# A minibinder for an elasmobranch leucine-rich repeat and death domain protein

The target is leucine-rich repeat and death domain-containing protein 1-like from Elasmobranchii, the sharks and rays. The sequence used here may be only part of the protein.

Target sequence: MKNMEKLIAAYNKINHLPKSLTELSKLKCINMRGNKLTSLPTDFGQLHALEEIDLKENPLVRPPMLVCDGGKYIEIEQYLKYAYARDKRFMDNVLLLVPKSIPADDFDHFCKKLHLPTAEINSLGKLRIPLEEKVNSALTWWQTHRVADREPAEATEELIRTLDRADLYNLASKIRSLRTCTQAIKL

Starting binder, 63 residues: NELEEIIQQLRIELEYLNFRLPRNENNDDGDDDEDYEYIYRRIRELAREIMRLEKEVEEQAQQ

Folding the sequences together gives this model.
Amino acid sequence: MKNMEKLIAAYNKINHLPKSLTELSKLKCINMRGNKLTSLPTDFGQLHALEEIDLKENPLVRPPMLVCDGGKYIEIEQYLKYAYARDKRFMDNVLLLVPKSIPADDFDHFCKKLHLPTAEINSLGKLRIPLEEKVNSALTWWQTHRVADREPAEATEELIRTLDRADLYNLASKIRSLRTCTQAIKL
Amino acid sequence: NELEEIIQQLRIELEYLNFRLPRNENNDDGDDDEDYEYIYRRIRELAREIMRLEKEVEEQAQQ
Repeated sequence: MKNMEKLIAAYNKINHLPKSLTELSKLKCINMRGNKLTSLPTDFGQLHALEEIDLKENPLVRPPMLVCDGGKYIEIEQYLKYAYARDKRFMDNVLLLVPKSIPADDFDHFCKKLHLPTAEINSLGKLRIPLEEKVNSALTWWQTHRVADREPAEATEELIRTLDRADLYNLASKIRSLRTCTQAIKL
Repeated sequence: NELEEIIQQLRIELEYLNFRLPRNENNDDGDDDEDYEYIYRRIRELAREIMRLEKEVEEQAQQ
């Protein structure tokens, strides 16, 4: 299958493209019209042989459909590089902000909503270190165990939803507003 | 639900316009500067509306 030049999978219920797609280095044509794709993986930008792309009739957000409509691989690749860099920078900033913003009374509840094991939560609680460092450790655990293989934007969205589930509504709202403001400011 | 669909459409447009902005400290990508003010204005309008609608969704969720 590594010599495959065409992938025609229109009008299915496909919601993601697998990582192994990049093994199709000779792929010249992709037709995924009429599926359920919301995003393309960053690795999609490694399919340098692509000449014809049809992604119409998908609920795409990243890239937006207008980037895909021209059928030009290079615009999709350029978008994916741009989006990854922006989203990674934002996630790094959020990971600096959250530890400074979790109230002491909310630490255990937040860690539970991050899905830390109870033993890990108890161990962190017993440490004689600043609260900020405890939250950093919890977030590091979460990154490696819950969202390790996710794109930065997806991980950020999951963190925001975790804050909502932890009843940290003001912090979640602040991060949503910052995300939108950052997108409205030229980088 | 219905608000969330509207937010998604606005965000799709915002993502596209951000992509069209120059992304570096020089202007090599385009000597086509005539449309930058329109793009900046539209981006600001979209961001304001998205934030307004997100607040409305948040208020409904806290009911």

The site has two parts. Binder helix 1 lies over a largely nonpolar patch running from target V61 to V67, and over the neighboring helix that carries Y79, Y82 and R86. Binder helix 2 follows the target's C-terminal helix and tail, from around S173 onward.

All structures and effects on binding described here are computed, and none is measured. Each step mutates the baseline, meaning the best design up to that point.

## Helix 2 near target R176, helix 1 near target P64

Step 1 is E58→Q, and the variant is predicted to be a worse binder than the baseline. Binder E58, late in helix 2, rests against target S173, hydrogen-bonds to it and forms a salt bridge with target R176. Glutamine has nearly the same shape but no charge, and the variant cannot be placed reliably on the target. The negative charge is therefore probably what matters.

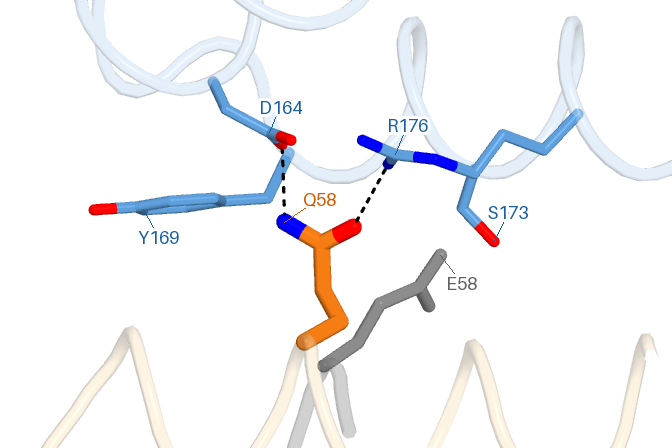
E58→Q beside target Y169, S173 and R176, with the old side chain in gray, the new one in orange and target residues in blue. Dashes in these pictures mark polar contacts in a single prediction; only those that persist from model to model count as bonds in the text.

With I12→V + A47→S + E58→M in step 2, the binder likely ranks below the baseline. Binder I12 in helix 1 covers target V61 and P64, while A47 in helix 2 only grazes target T180 and A184. The variant has no dependable binding mode. Removing the charge at 58 could be enough to explain this, so little can be said about the other two mutations.

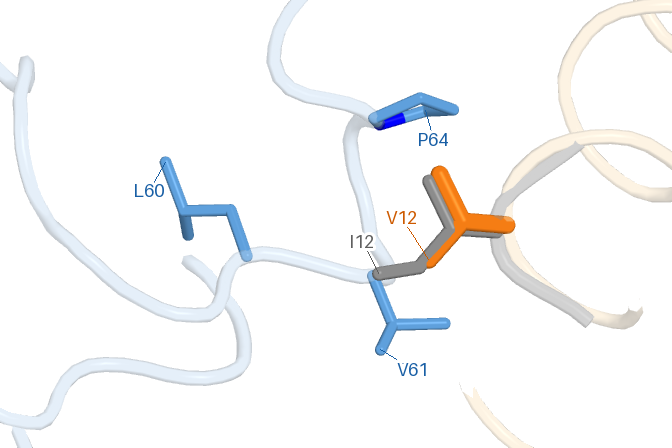
I12→V near target L60, V61 and P64.

In step 3, E15→D confers improved predicted binding over the baseline. Binder E15, in the middle of helix 1, touches target P64, hydrogen-bonds to Y79 and Q183, and pairs with R86. Aspartate keeps the Y79 hydrogen bond and the R86 salt bridge and now lies against Y79, giving up P64 and Q183. The shorter acid may hold the same charge with less flexibility.

Elsewhere, binder L21 and Y40 gain contact with target L187, Y40 leaves K186, and binder R11 loses its bond to Q183. D15 is carried forward.

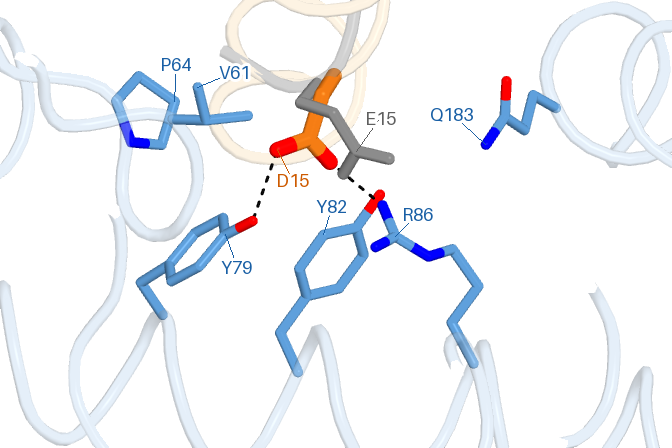
E15→D among target P64, Y79, Y82, R86 and Q183.

## The end of helix 1 and the contact with target T180

The E25→Q variant of step 4 is modelled as binding about as well as the baseline. Neither side chain, at the end of helix 1, has a consistent partner on the target. Binder L21 and Y40 come away from target L187 at no evident cost, which suggests those contacts are minor. E25 stays.

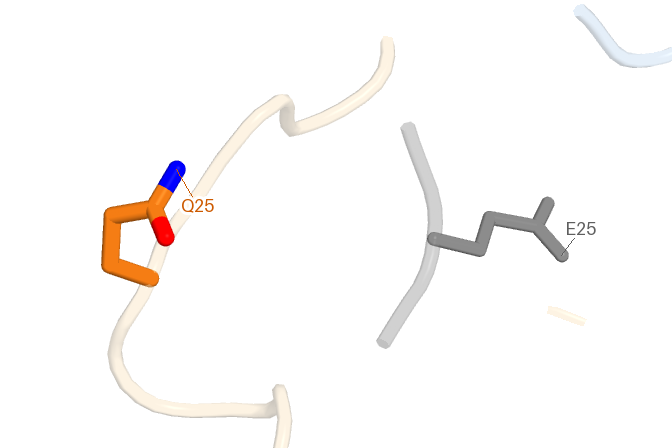
E25→Q, with the old binder overlaid on the new pose and no target residue near enough to draw.

With R20→P in step 5, predicted binding falls far below the baseline. Binder R20 in helix 1 forms a salt bridge with target E75, and the proline variant has no trustworthy placement. Besides removing the charge, proline lacks the backbone NH that a helix needs, so it may distort the segment holding binder Y16 and F19 against the target.

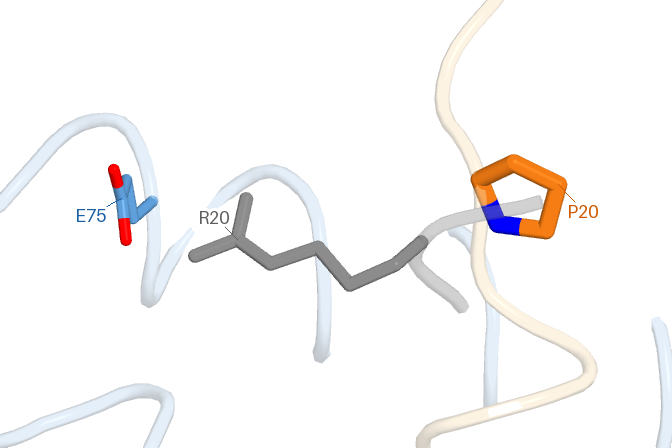
R20→P near target E75, with the variant overlaid on the baseline pose.

In step 6, I50→F confers greatly diminished predicted binding. Binder I50 in helix 2 sits against target T180. With phenylalanine there, the arrangement of the complex becomes uncertain. A rigid ring plausibly does not fit the space that suits a compact, branched side chain.

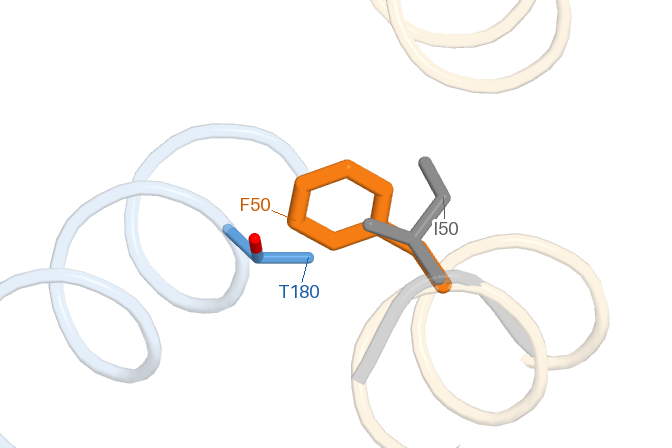
I50→F beside target T180, with the variant overlaid on the baseline pose.

## Helix 1 along target V67, Y79 and Y82

Step 7, Y16→R + F19→Y + I50→L, gives a far worse predicted binder than the baseline. Binder Y16 covers target P64, L66 and V67, binder F19 nestles among V67, Q78, Y79 and Y82, and I50 meets T180. No reliable pose emerges for the variant. Putting a charged arginine over a nonpolar patch is a plausible cause, but the three mutations cannot be separated.

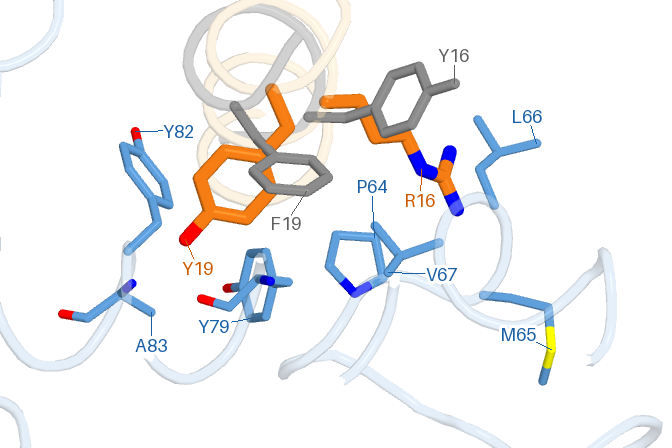
Y16→R + F19→Y near target P64, L66, V67, Y79 and Y82, with the variant overlaid on the baseline pose.

With D15→Y in step 8, the binder likely ranks below the baseline. Tyrosine cannot reproduce the aspartate's salt bridge to target R86, and it brings a large ring next to target Y79. The variant's position on the target is unresolved. Both acids support a defined complex, so this spot appears to favor negative charge, small size or both.

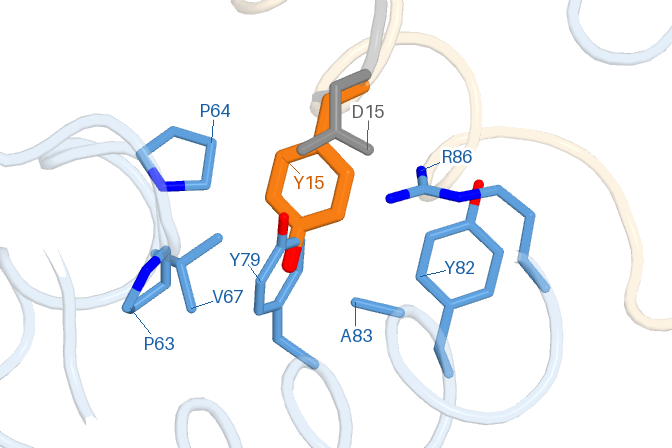
D15→Y among target P64, Y79, Y82 and R86, with the variant overlaid on the baseline pose.

In step 9, P22→H confers greatly improved predicted binding. Binder P22, late in helix 1, makes no lasting contact, whereas histidine lies against target Y82. The gain may come from this ring contact, from relieving the helix of a proline, or from both.

Binder D15 also reaches target P64, L21 leaves target L187, and R23 replaces R20 as the partner of target E75. Since the R20 salt bridge can be spared here, helix distortion looks the likelier explanation for step 5. H22 is carried forward.

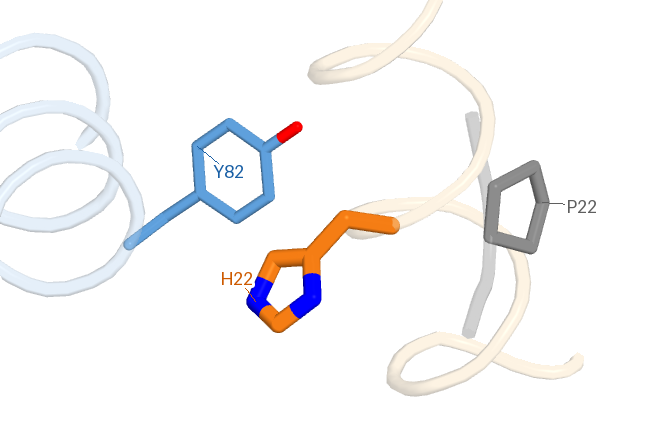
P22→H beside target Y82, with the old binder overlaid on the new pose.

The Q8→N + N18→G + F19→Y variant of step 10 is expected to bind worse than the baseline. Binder Q8 touches target V61, which the shorter asparagine no longer holds. N18 hydrogen-bonds to the backbone of target Q183, while glycine loses that bond and only brushes Y82.

Y19 keeps the phenylalanine's contacts and adds hydrogen bonds to target E75, including its backbone. The losses at 8 and 18, along with glycine's poor helix propensity, may outweigh this, though no mutation is tested alone.

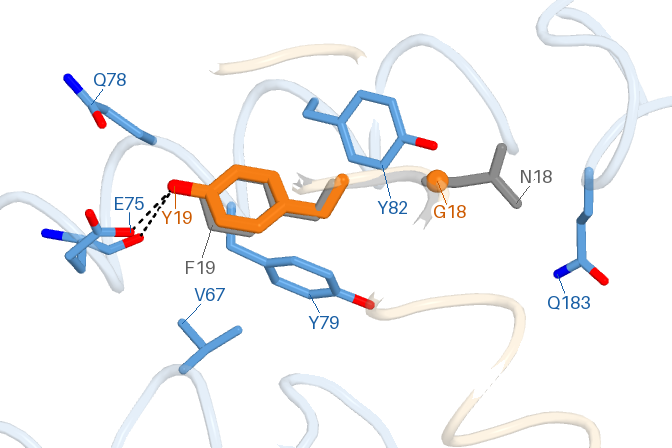
N18→G + F19→Y near target V67, E75, Q78, Y79, Y82 and Q183.

## The target's tail and the rim of the site

With I43→N in step 11, the binder likely ranks below the baseline. Binder I43 in helix 2 leans on target A184 and L187, but asparagine makes only glancing contact with Q183 and A184. Binder R44 picks up L187, and R11 loses its hydrogen bond to target T180. A polar amide seems a poor match for this nonpolar part of the tail.

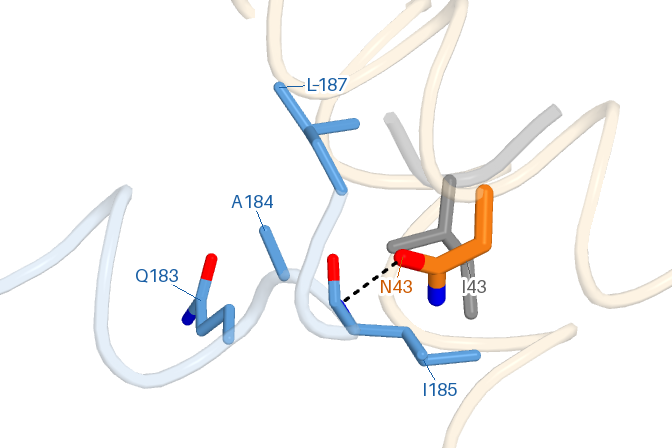
I43→N near target Q183, A184, I185 and L187.

In step 12, R23→L confers essentially no change in predicted binding. Binder R23, near the end of helix 1, pairs with target E75, while leucine rests on target Q78 instead. Binder I43 also loses touch with L187. The salt bridge may be worth little at this edge, or the new contact may offset its loss. R23 stays.

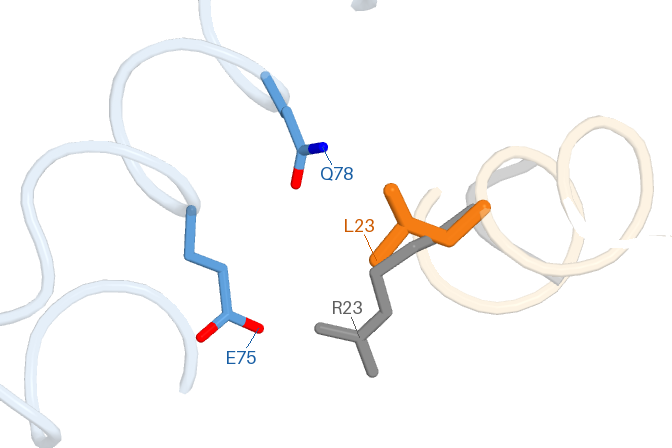
R23→L beside target E75 and Q78.

The I12→Q variant of step 13 is predicted to be about as good a binder as the baseline. Binder I12 touches target V61 and P64, and glutamine retains only V61. The position evidently accepts a polar side chain, perhaps because binder D15 and Y16 also cover P64. I12 is kept.

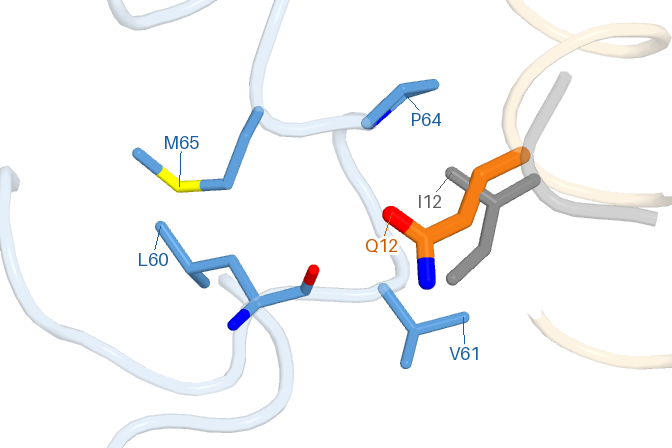
I12→Q near target L60, V61, P64 and M65.

With Y40→F in step 14, the binder likely ranks alongside the baseline. Binder Y40, early in helix 2, lies against target L187, whereas phenylalanine just skims K186. Neither the hydroxyl nor this contact with the tip of the tail appears important. Y40 stays.

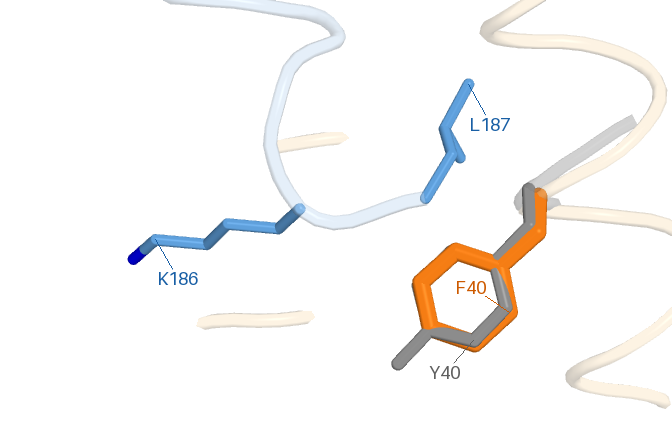
Y40→F beside target K186 and L187.

## Helix 2 along the target's C-terminal helix

In step 15, Q9→E + R23→L + E54→L confers diminished predicted binding. Binder position 9 in helix 1 has no regular target partner before or after, and L23 again trades target E75 for Q78. In helix 2, L54 touches target R176 as E54 does, but binder E58 loses its salt bridge to R176 and R11 loses its bond to T180.

R23→L is neutral alone, which points to the other mutations or to the combination. Removing an acid beside R176 is a plausible cause, though it is not isolated.

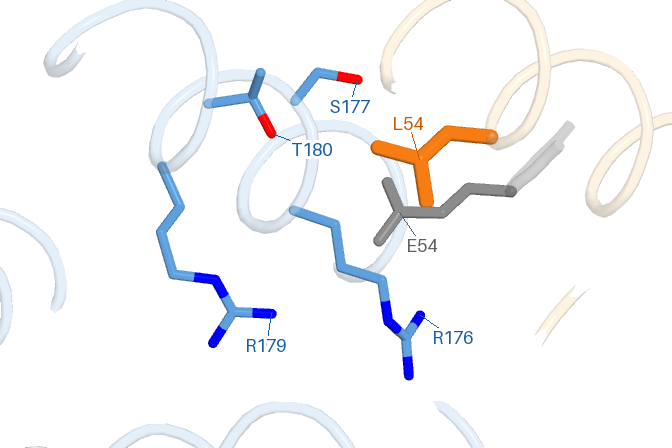
E54→L near target R176, S177, R179 and T180.

Step 16, N24→H + M51→L + Q62→R, gives a better predicted binder than the baseline. Binder position 24, near the end of helix 1, stays clear of the target with either residue. In helix 2, M51 touches target T180 and C181, while leucine shifts to S177 and T180. Q62 has no persistent contact, but arginine reaches target Y169.

Binder R23 also gains a hydrogen bond to target Q78, and loop residue D28 settles against Q78. Leucine's fit and the arginine's contact with an aromatic ring could both help, but neither can be credited separately. All three mutations are carried forward.

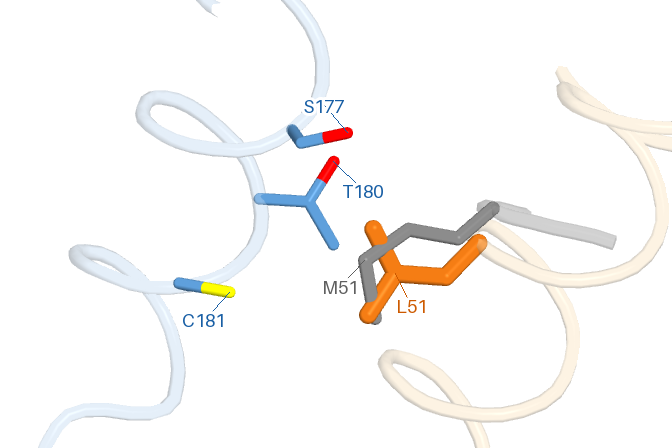
M51→L beside target S177, T180 and C181.

With F19→D + L51→H + E58→Y in step 17, the binder is expected to rank far below the baseline. Binder F19 sits among target V67, E75, Q78, Y79 and Y82, L51 meets S177 and T180, and E58 engages S173 and R176. The variant has no credible docked position. Aspartate would put a charge in the aromatic pocket near E75, histidine would make a nonpolar contact polar, and tyrosine cannot form the salt bridge. Any of these could contribute.

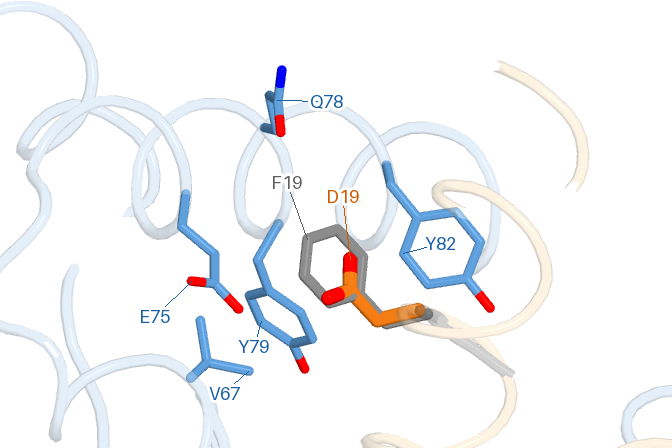
F19→D among target V67, E75, Q78, Y79 and Y82, with the variant overlaid on the baseline pose.

In step 18, R48→V leaves predicted binding about level with the baseline. Neither arginine nor valine at this helix 2 position engages the target consistently, which fits the lack of effect. R48 stays.

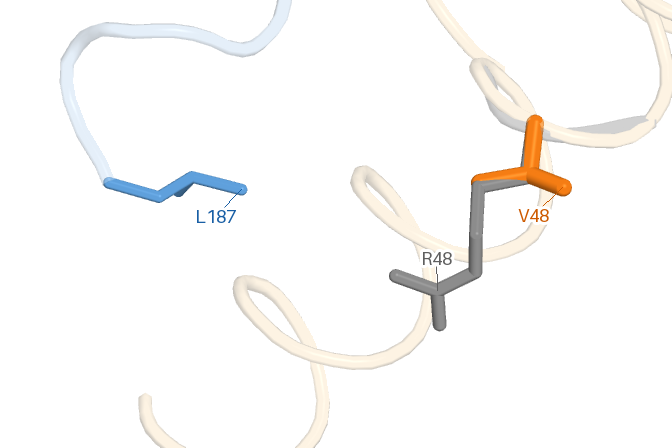
R48→V with target L187 nearby.

## The interface as a whole

The best design comes from step 16 and carries E15→D + P22→H + N24→H + M51→L + Q62→R. It is predicted to bind far better than the start, and its interface is modelled with confidence.

Final binder: NELEEIIQQLRIELDYLNFRLHRHENNDDGDDDEDYEYIYRRIRELAREILRLEKEVEEQARQ

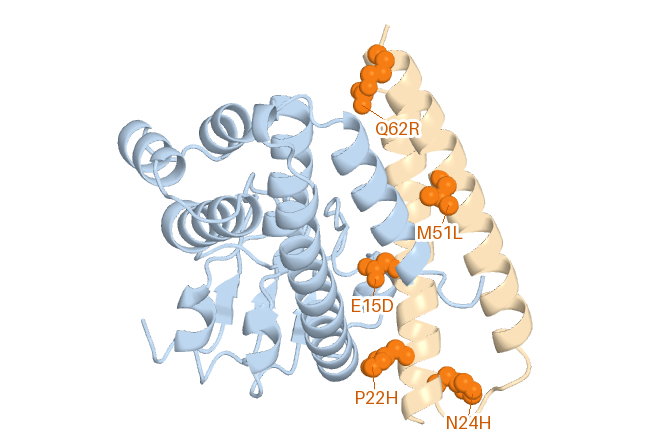
The final complex, with the target in pale blue, the binder in pale orange and side chains that differ from the start as orange spheres.

On binder helix 1, the predictions favor an acid at 15, preferably aspartate, facing target Y79 and R86, and histidine in place of proline at 22, against target Y82. The best design also keeps aromatics at 16 and 19 over the surface from target P64 to Y82, and N18 bonded to the backbone of target Q183. Those three positions are only tested in combinations.

On helix 2, the predictions favor glutamate at 58 for target S173 and R176, and isoleucine at 43 and 50 for target A184 and T180. L51 and R62 help as part of a set, and E54 may be worth keeping. Binder positions 12, 23, 25, 40 and 48 each tolerate the single substitution tried.

The predictions argue against proline at binder position 20, large rings at 15 or 50, a small polar side chain at 43 and loss of the charge at 58. Less certainly, they also disfavor charged residues at 16 or 19.